Side-chain changes in a nanobody against a gammaproteobacterial acylphosphatase

Target acylphosphatase: MNEQGPICYTGTVSGKVQGVFFRAEARENARRLGLTGWARNLRDGRVEFMVCGDRDPVETFVSWLHQGTPLSKVDEVRLTSAPYKQFSGFEILKDHD

Starting nanobody: QVQLVESGGGLVQAGGSLRLSCAASRRIPNLNYMAWFRQAPGKEREFVAKIFWILGSATYGDSVKGRFTISRDKGKNTVYLQMDSLKPEDTAVYYCAASTNPYPSTSPGYYDYWGQGTQVTVSS

Modelled complex:
């Protein structure tokens, strides 16, 4: 039903994903794909994110989340559909502030 | 070496149903998409349906929307095509394909792995 309009997903990435440029690359990929949202580090070592946009670009972004950066090791990506929300861009947020 | 093996093709009367299966011989690392294409004699290979392996979201060619359903079983490395309300113009060799490309596509050139094809013949 939501395939005709923009969509959002929120979730977490587990593994060796902090201190490996993961959030910076997420922002670069999101901006290249015309996606909005955010990414942040969690204290438990995961990266949390929200990504919003058209379905095909979102699918590409999700595929990248499973690949990660050259220095990263992605163990798990958990995703939950979320109601669409407008963001002005894709930003890196401060840890739990 | 990964092989894709289609099954479930055959002869069916118009209005009938068939279910195609395509099993990968082993897990495909970084698998992003599986798809069905078809090719009738003398025609170009036509996109039928694709499924985003990670989330299960499906896309269909216009000629099959509402009649065909793609699905997958990740545990069996298998994709399915349920074909209902079959018409003579659905007659073709149906090919299973898989892509490790992160970009979705309905173009055959984006798919890295291909099956041998299974014949579907719909009689009037």
């Amino acid at each position: 039903m939501n395939e005709q309009g923009p969509i959002c997903y929120t979730g977490t990435v587990s593994g060796k994903v902090q201190g490996v440029f993961f959030r910076a690359e997420a922002r670069e990929n999101a901006r290249r794909l015309g996606l909005t949202g955010w990414a942040r580090n969690l204290r438990d070592g995961r990266v949390e994110f929200m990504v919003c946009g058209d379905r095909d670009p979102v699918e590409t972004f999700v595929s990248w989340l499973h690949q990660g950066t050259p220095l990263s090791k992605v163990d798990e990506v958990r995703l939950t559909s979320a109601p669409y929300k407008q963001f002005s861009g894709f930003e890196i947020l401060k840890d739990h502030d | 070496q990964v092989q894709l093996v289609e099954s479930g093709g055959g002869l069916v009367q118009a209005g009938g149903s068939l279910r195609l299966s395509c099993a990968a011989s082993r897990r495909i690392p970084n698998l992003n998409y599986m798809a069905w294409f078809r090719q009738a004699p003398g025609k170009e290979r036509e996109f039928v349906a694709k499924i985003f392996w990670i989330l299960g979201s499906a896309t269909y060619g216009d000629s099959v929307k509402g009649r065909f359903t793609i699905s997958r079983d990740k545990g069996k490395n298998t994709v399915y095509l349920q074909m209902d309300s079959l018409k003579p113009e659905d007659t073709a060799v149906y090919y299973c394909a898989a892509s490790t490309n992160p970009y979705p596509s309905t173009s055959p050139g984006y798919y890295d792995y291909w099956g041998q094809g299974t014949q579907v013949t719909v009689s009037s």

The site is mainly a helical stretch of the target from R55 to H66, together with the strand residues Y9 and L79. The nanobody reaches it with all three CDR loops. Numbering runs sequentially along each chain and follows no antibody scheme. All structures and outcomes here are computed predictions, not measurements. Every mutation is in the binder, and each mutant is built on and compared with the incumbent, the best design up to that point.

The A58T mutant, in CDR2, is predicted to bind more strongly than the starting design. Both residues hydrogen-bond to target R55 through the backbone, so the contacts do not explain the gain. A58T is carried forward.

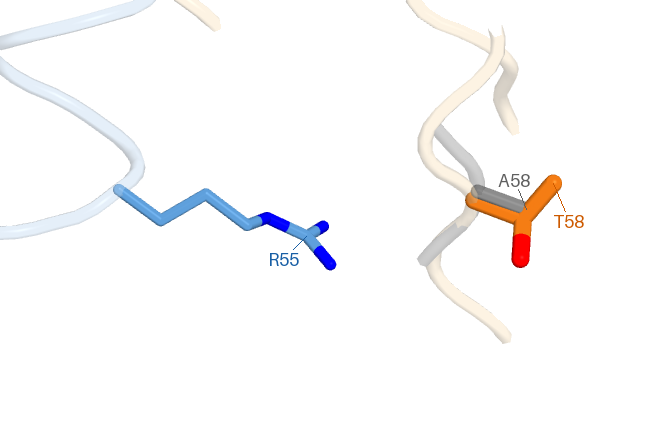
A58T beside target R55, with the old side chain gray, the new one orange and target residues blue. Dashes in these pictures mark polar contacts in a single prediction; the text goes by what most predictions agree on, which may be fewer bonds.

Introduced into the incumbent, Y103F in CDR3 produces a predicted loss in binding. The ring still rests on target T60, and binder I54 even gains a contact with target S63. The missing hydroxyl appears to matter, although no lost contact shows why. Y103 stays.

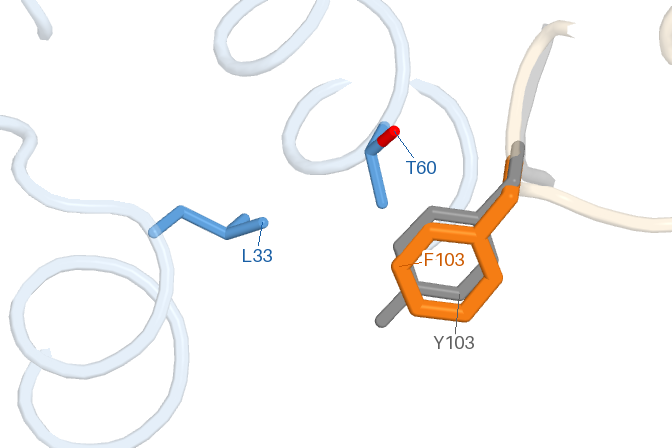
Y103F with target L33 and T60.

With N30P in CDR1, predicted binding falls sharply. N30 has no steady contact with the target, yet the mutant cannot be placed with confidence. Proline restricts the backbone and removes its amide hydrogen, which may distort the loop that presents binder N32 and Y33.

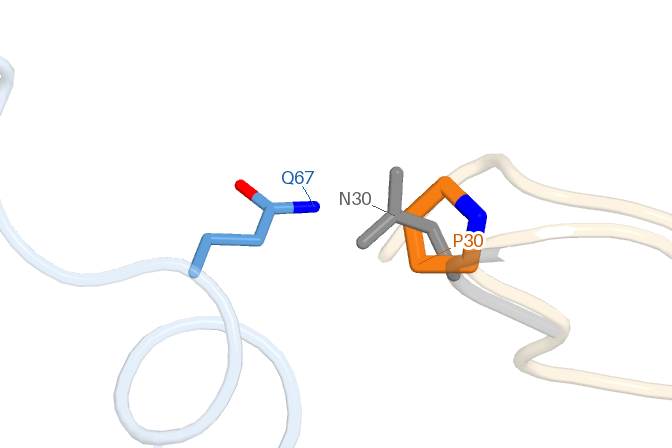
N30P with target Q67.

P104G against the incumbent gives the incumbent a large predicted advantage. This CDR3 proline sits against target D56, and with glycine no reliable binding pose emerges. Glycine gives up both the contact surface and the rigidity of the ring, and either could be responsible.

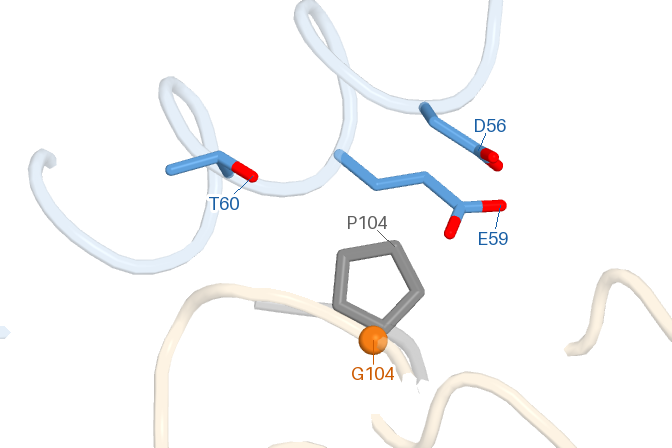
P104G with target D56, E59 and T60.

The F52S mutant, in CDR2, is expected to bind far more weakly. The phenylalanine lies across target E59 and V62, whereas the serine version has no well-defined pose. A small polar side chain probably cannot cover the nonpolar surface offered by the valine and the glutamate's carbon chain.

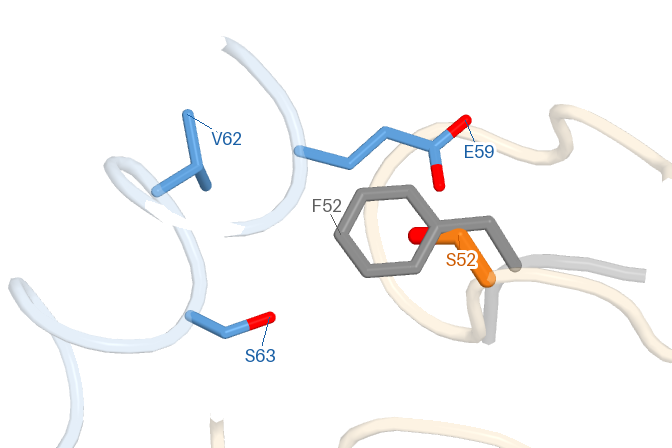
F52S with target E59, V62 and S63.

Y33K in CDR1 produces a large loss in modelled binding. Tyrosine hydrogen-bonds to target E59, and although lysine could in principle form a salt bridge there, the mutant's placement is uncertain. Opposite charge alone seems a poor substitute for a hydroxyl held in position by a rigid ring.

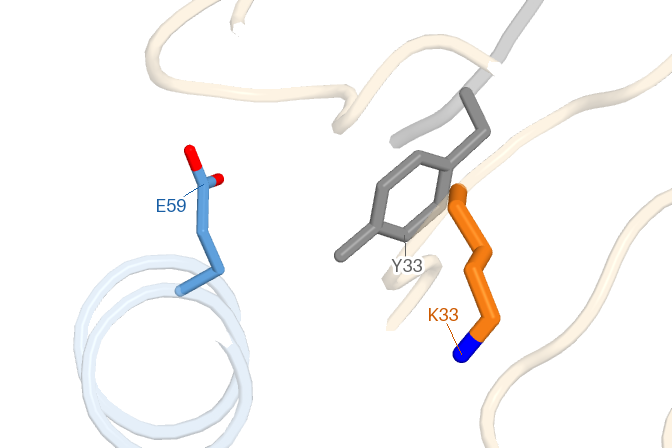
Y33K with target E59.

With S57F/T58W in CDR2, predicted binding rises sharply. Serine 57 makes a hydrogen bond to target E59; phenylalanine exchanges it for broad contact with target I7, Y9, R55 and E59. Tryptophan 58 keeps the backbone hydrogen bond to target R55. Burying this patch between strand and helix is a plausible source of the gain, but the mutations arrive together and neither can take the credit alone. Both enter the incumbent.

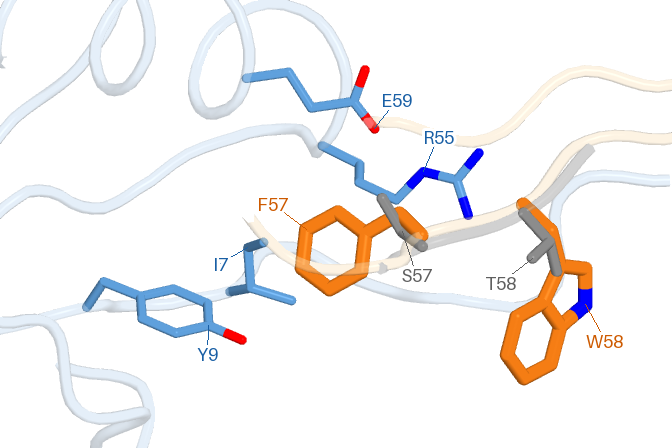
S57F/T58W with target I7, Y9, R55 and E59.

P102H in CDR3 against the incumbent is roughly a tie in predicted binding. Histidine preserves the backbone hydrogen bond to target T60, touches target S63, W64 and Q67, and hydrogen-bonds to that glutamine. These additions may merely offset the loss of proline's rigidity. P102 stays.

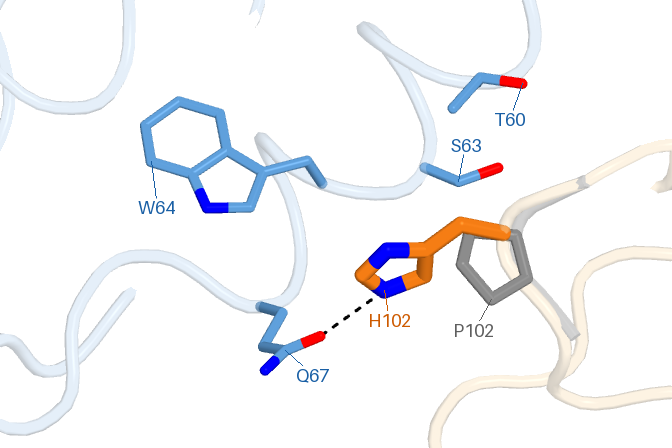
P102H with target T60, S63, W64 and Q67.

The F57W mutant is predicted to bind more weakly than the incumbent. Tryptophan retains the phenylalanine's partners and also reaches target V58, but binder L55 loses its contact with target Y9. The larger ring may crowd its neighbor off the strand, so F57 is kept.

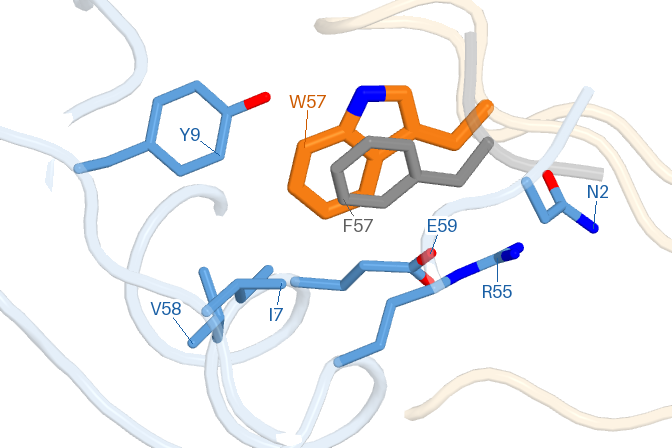
F57W with target N2, I7, Y9, R55, V58 and E59.

Introduced into the incumbent, F52D produces a large predicted loss. The ring that covers target E59 and V62 is gone, and the complex is no longer modelled with confidence. Aspartate would put a negative charge near the glutamate, but neutral serine also fares badly, so losing the large nonpolar side chain is the likelier shared cause.

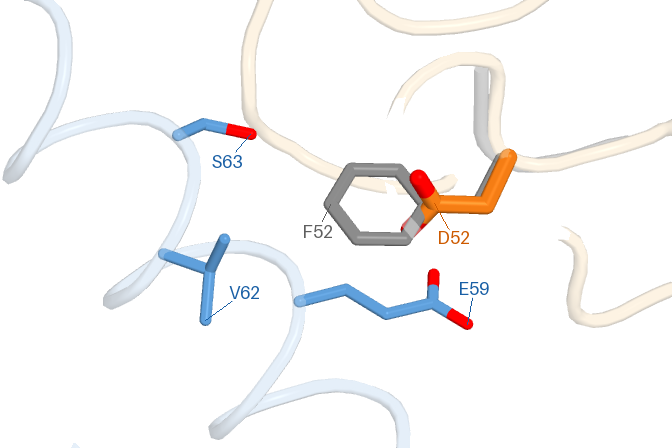
F52D laid onto the earlier design's pose, with target E59, V62 and S63.

With Y103P, computed binding drops steeply. Tyrosine leans on target T60, while the proline mutant finds no convincing pose. It removes the aromatic ring and creates a run of three prolines that may reshape CDR3. The milder loss with phenylalanine fits either explanation.

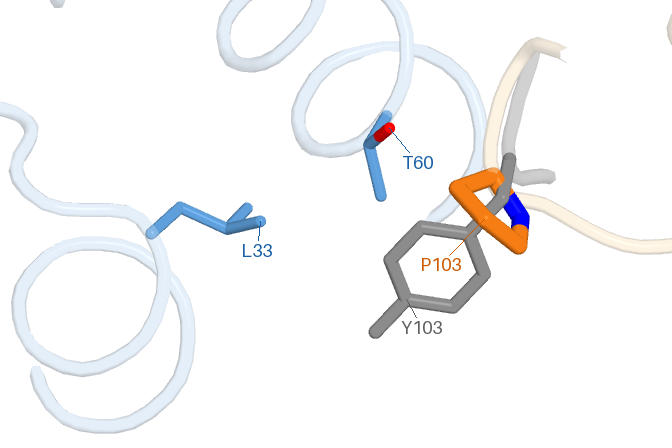
Y103P with target L33 and T60.

P102S against the incumbent leaves the predicted advantage with the incumbent. The backbone hydrogen bond to target T60 survives, so that bond cannot account for the difference. Serine offers neither proline's constraint nor histidine's additional contacts, which may be why it falls behind.

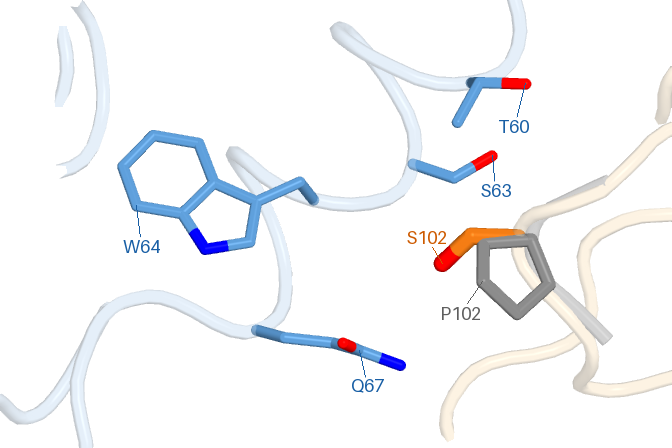
P102S with target T60, S63, W64 and Q67.

The F57Y/P102S mutant is expected to bind far more weakly. Without a dependable pose, neither position 57's contacts with target I7, Y9, R55 and E59 nor position 102's bond to target T60 can be confirmed. P102S alone costs less, suggesting that the tyrosine adds to the damage, perhaps by forcing a hydroxyl into a snug patch. F57Y is not tested by itself, however.

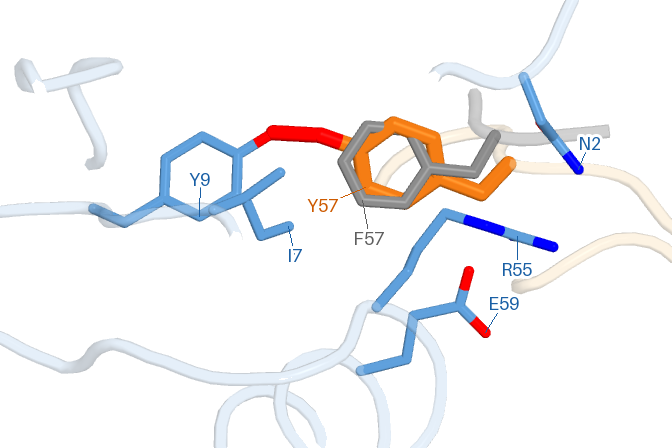
F57Y with target N2, I7, Y9, R55 and E59.

I54Y in CDR2 produces a gain in predicted binding. Isoleucine touches target V62 and H66; tyrosine keeps both and extends to target S63. Binder Y33 also now rests against target E59, besides hydrogen-bonding to it. The broader ring probably covers this partly polar helix surface more fully. I54Y joins the incumbent.

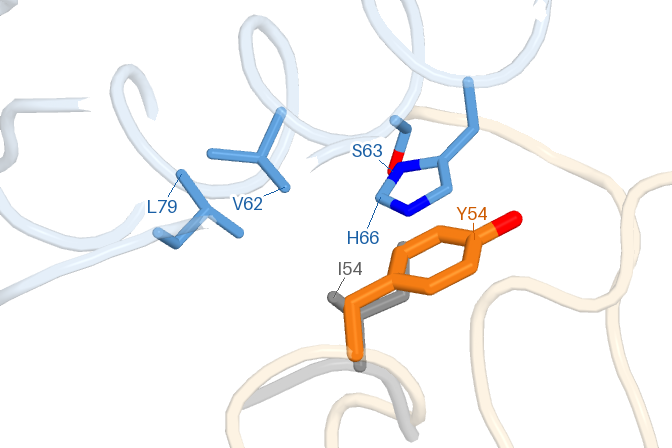
I54Y with target V62, S63, H66 and L79.

With P104F, modelled binding goes down sharply. Proline fits against target D56, but phenylalanine only grazes it despite its size. Since glycine also does badly, the position seems to depend on proline's compact shape or the backbone geometry it imposes.

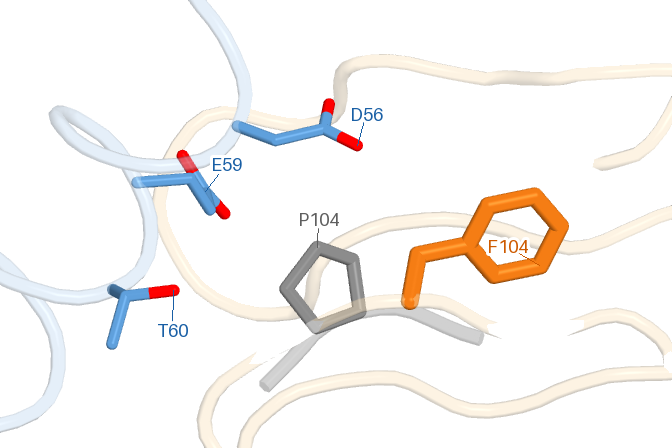
P104F with target D56, E59 and T60.

N32Q/Y33A in CDR1 against the incumbent gives the incumbent a wide predicted lead. N32 hydrogen-bonds to target S63, and Y33 both bonds to and lies against target E59; the mutant has no trustworthy pose. Losing the tyrosine could be enough, given the Y33K result, but the effect of lengthening asparagine to glutamine cannot be separated out.

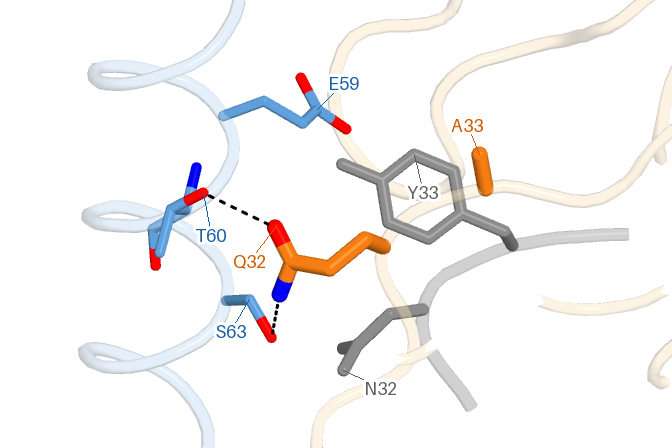
N32Q/Y33A with target E59, T60 and S63.

The P102G mutant is predicted to bind more weakly than the incumbent. Like serine, glycine keeps the backbone hydrogen bond to target T60 and adds no contact. This supports the inference that loosening the loop has a cost unless a side chain such as histidine repays it. P102 is retained.

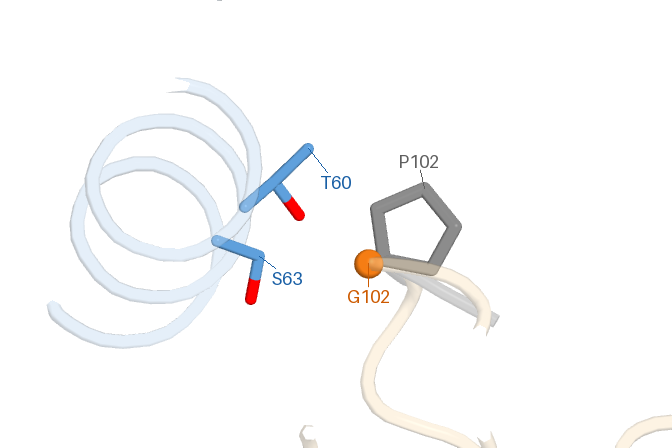
P102G with target T60 and S63.

The best design overall carries I54Y/S57F/A58W relative to the start, with position 58 reached by way of threonine. It is predicted to bind far more strongly than the starting nanobody, through a confidently modelled interface in which binder F57 also touches target M1 and binder W58 touches target N2.

Final nanobody: QVQLVESGGGLVQAGGSLRLSCAASRRIPNLNYMAWFRQAPGKEREFVAKIFWYLGFWTYGDSVKGRFTISRDKGKNTVYLQMDSLKPEDTAVYYCAASTNPYPSTSPGYYDYWGQGTQVTVSS

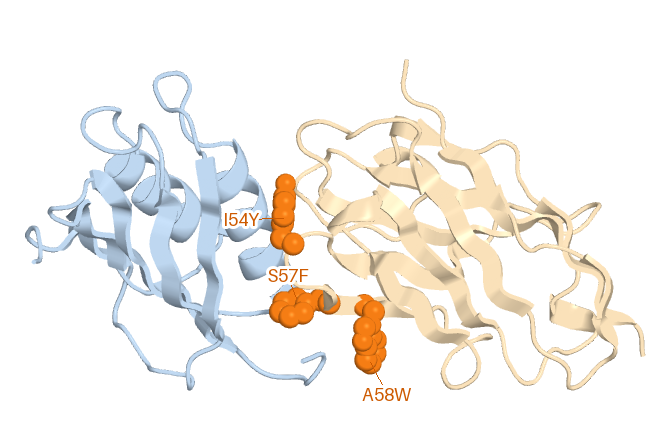
The final complex, with the target pale blue, the binder pale orange and side chains that differ from the start shown as orange spheres.

Against this target, the predictions favor an aromatic-rich CDR2 with rings sized to their places: F52 over target E59 and V62, Y54 along target V62, S63 and H66, and F57 between the target's I7/Y9 strand and its helix. F57 is supported together with W58, whose backbone bonds to target R55. In CDR1 they favor Y33 as a partner for target E59. In CDR3 they favor proline or histidine at 102 and tyrosine at 103, both meeting target T60, and proline at 104 against target D56.

Other features persist without being tested individually. Binder N32 and T59 hydrogen-bond to target S63 and R55 respectively, binder L55 contacts target Y9 and L79, and binder K50 remains close to the like charge of target R55.

The predictions disfavor small polar or acidic residues at binder position 52, lysine at 33, proline at 30 or 103, serine or glycine at 102, and glycine or phenylalanine at 104. They also count against removing the hydroxyl of Y103, enlarging F57 to tryptophan and, less certainly, replacing F57 with tyrosine. Extra contacts alone do not ensure better predicted binding: the models appear to reward side chains that cover the target while leaving neighboring contacts and loop shape intact.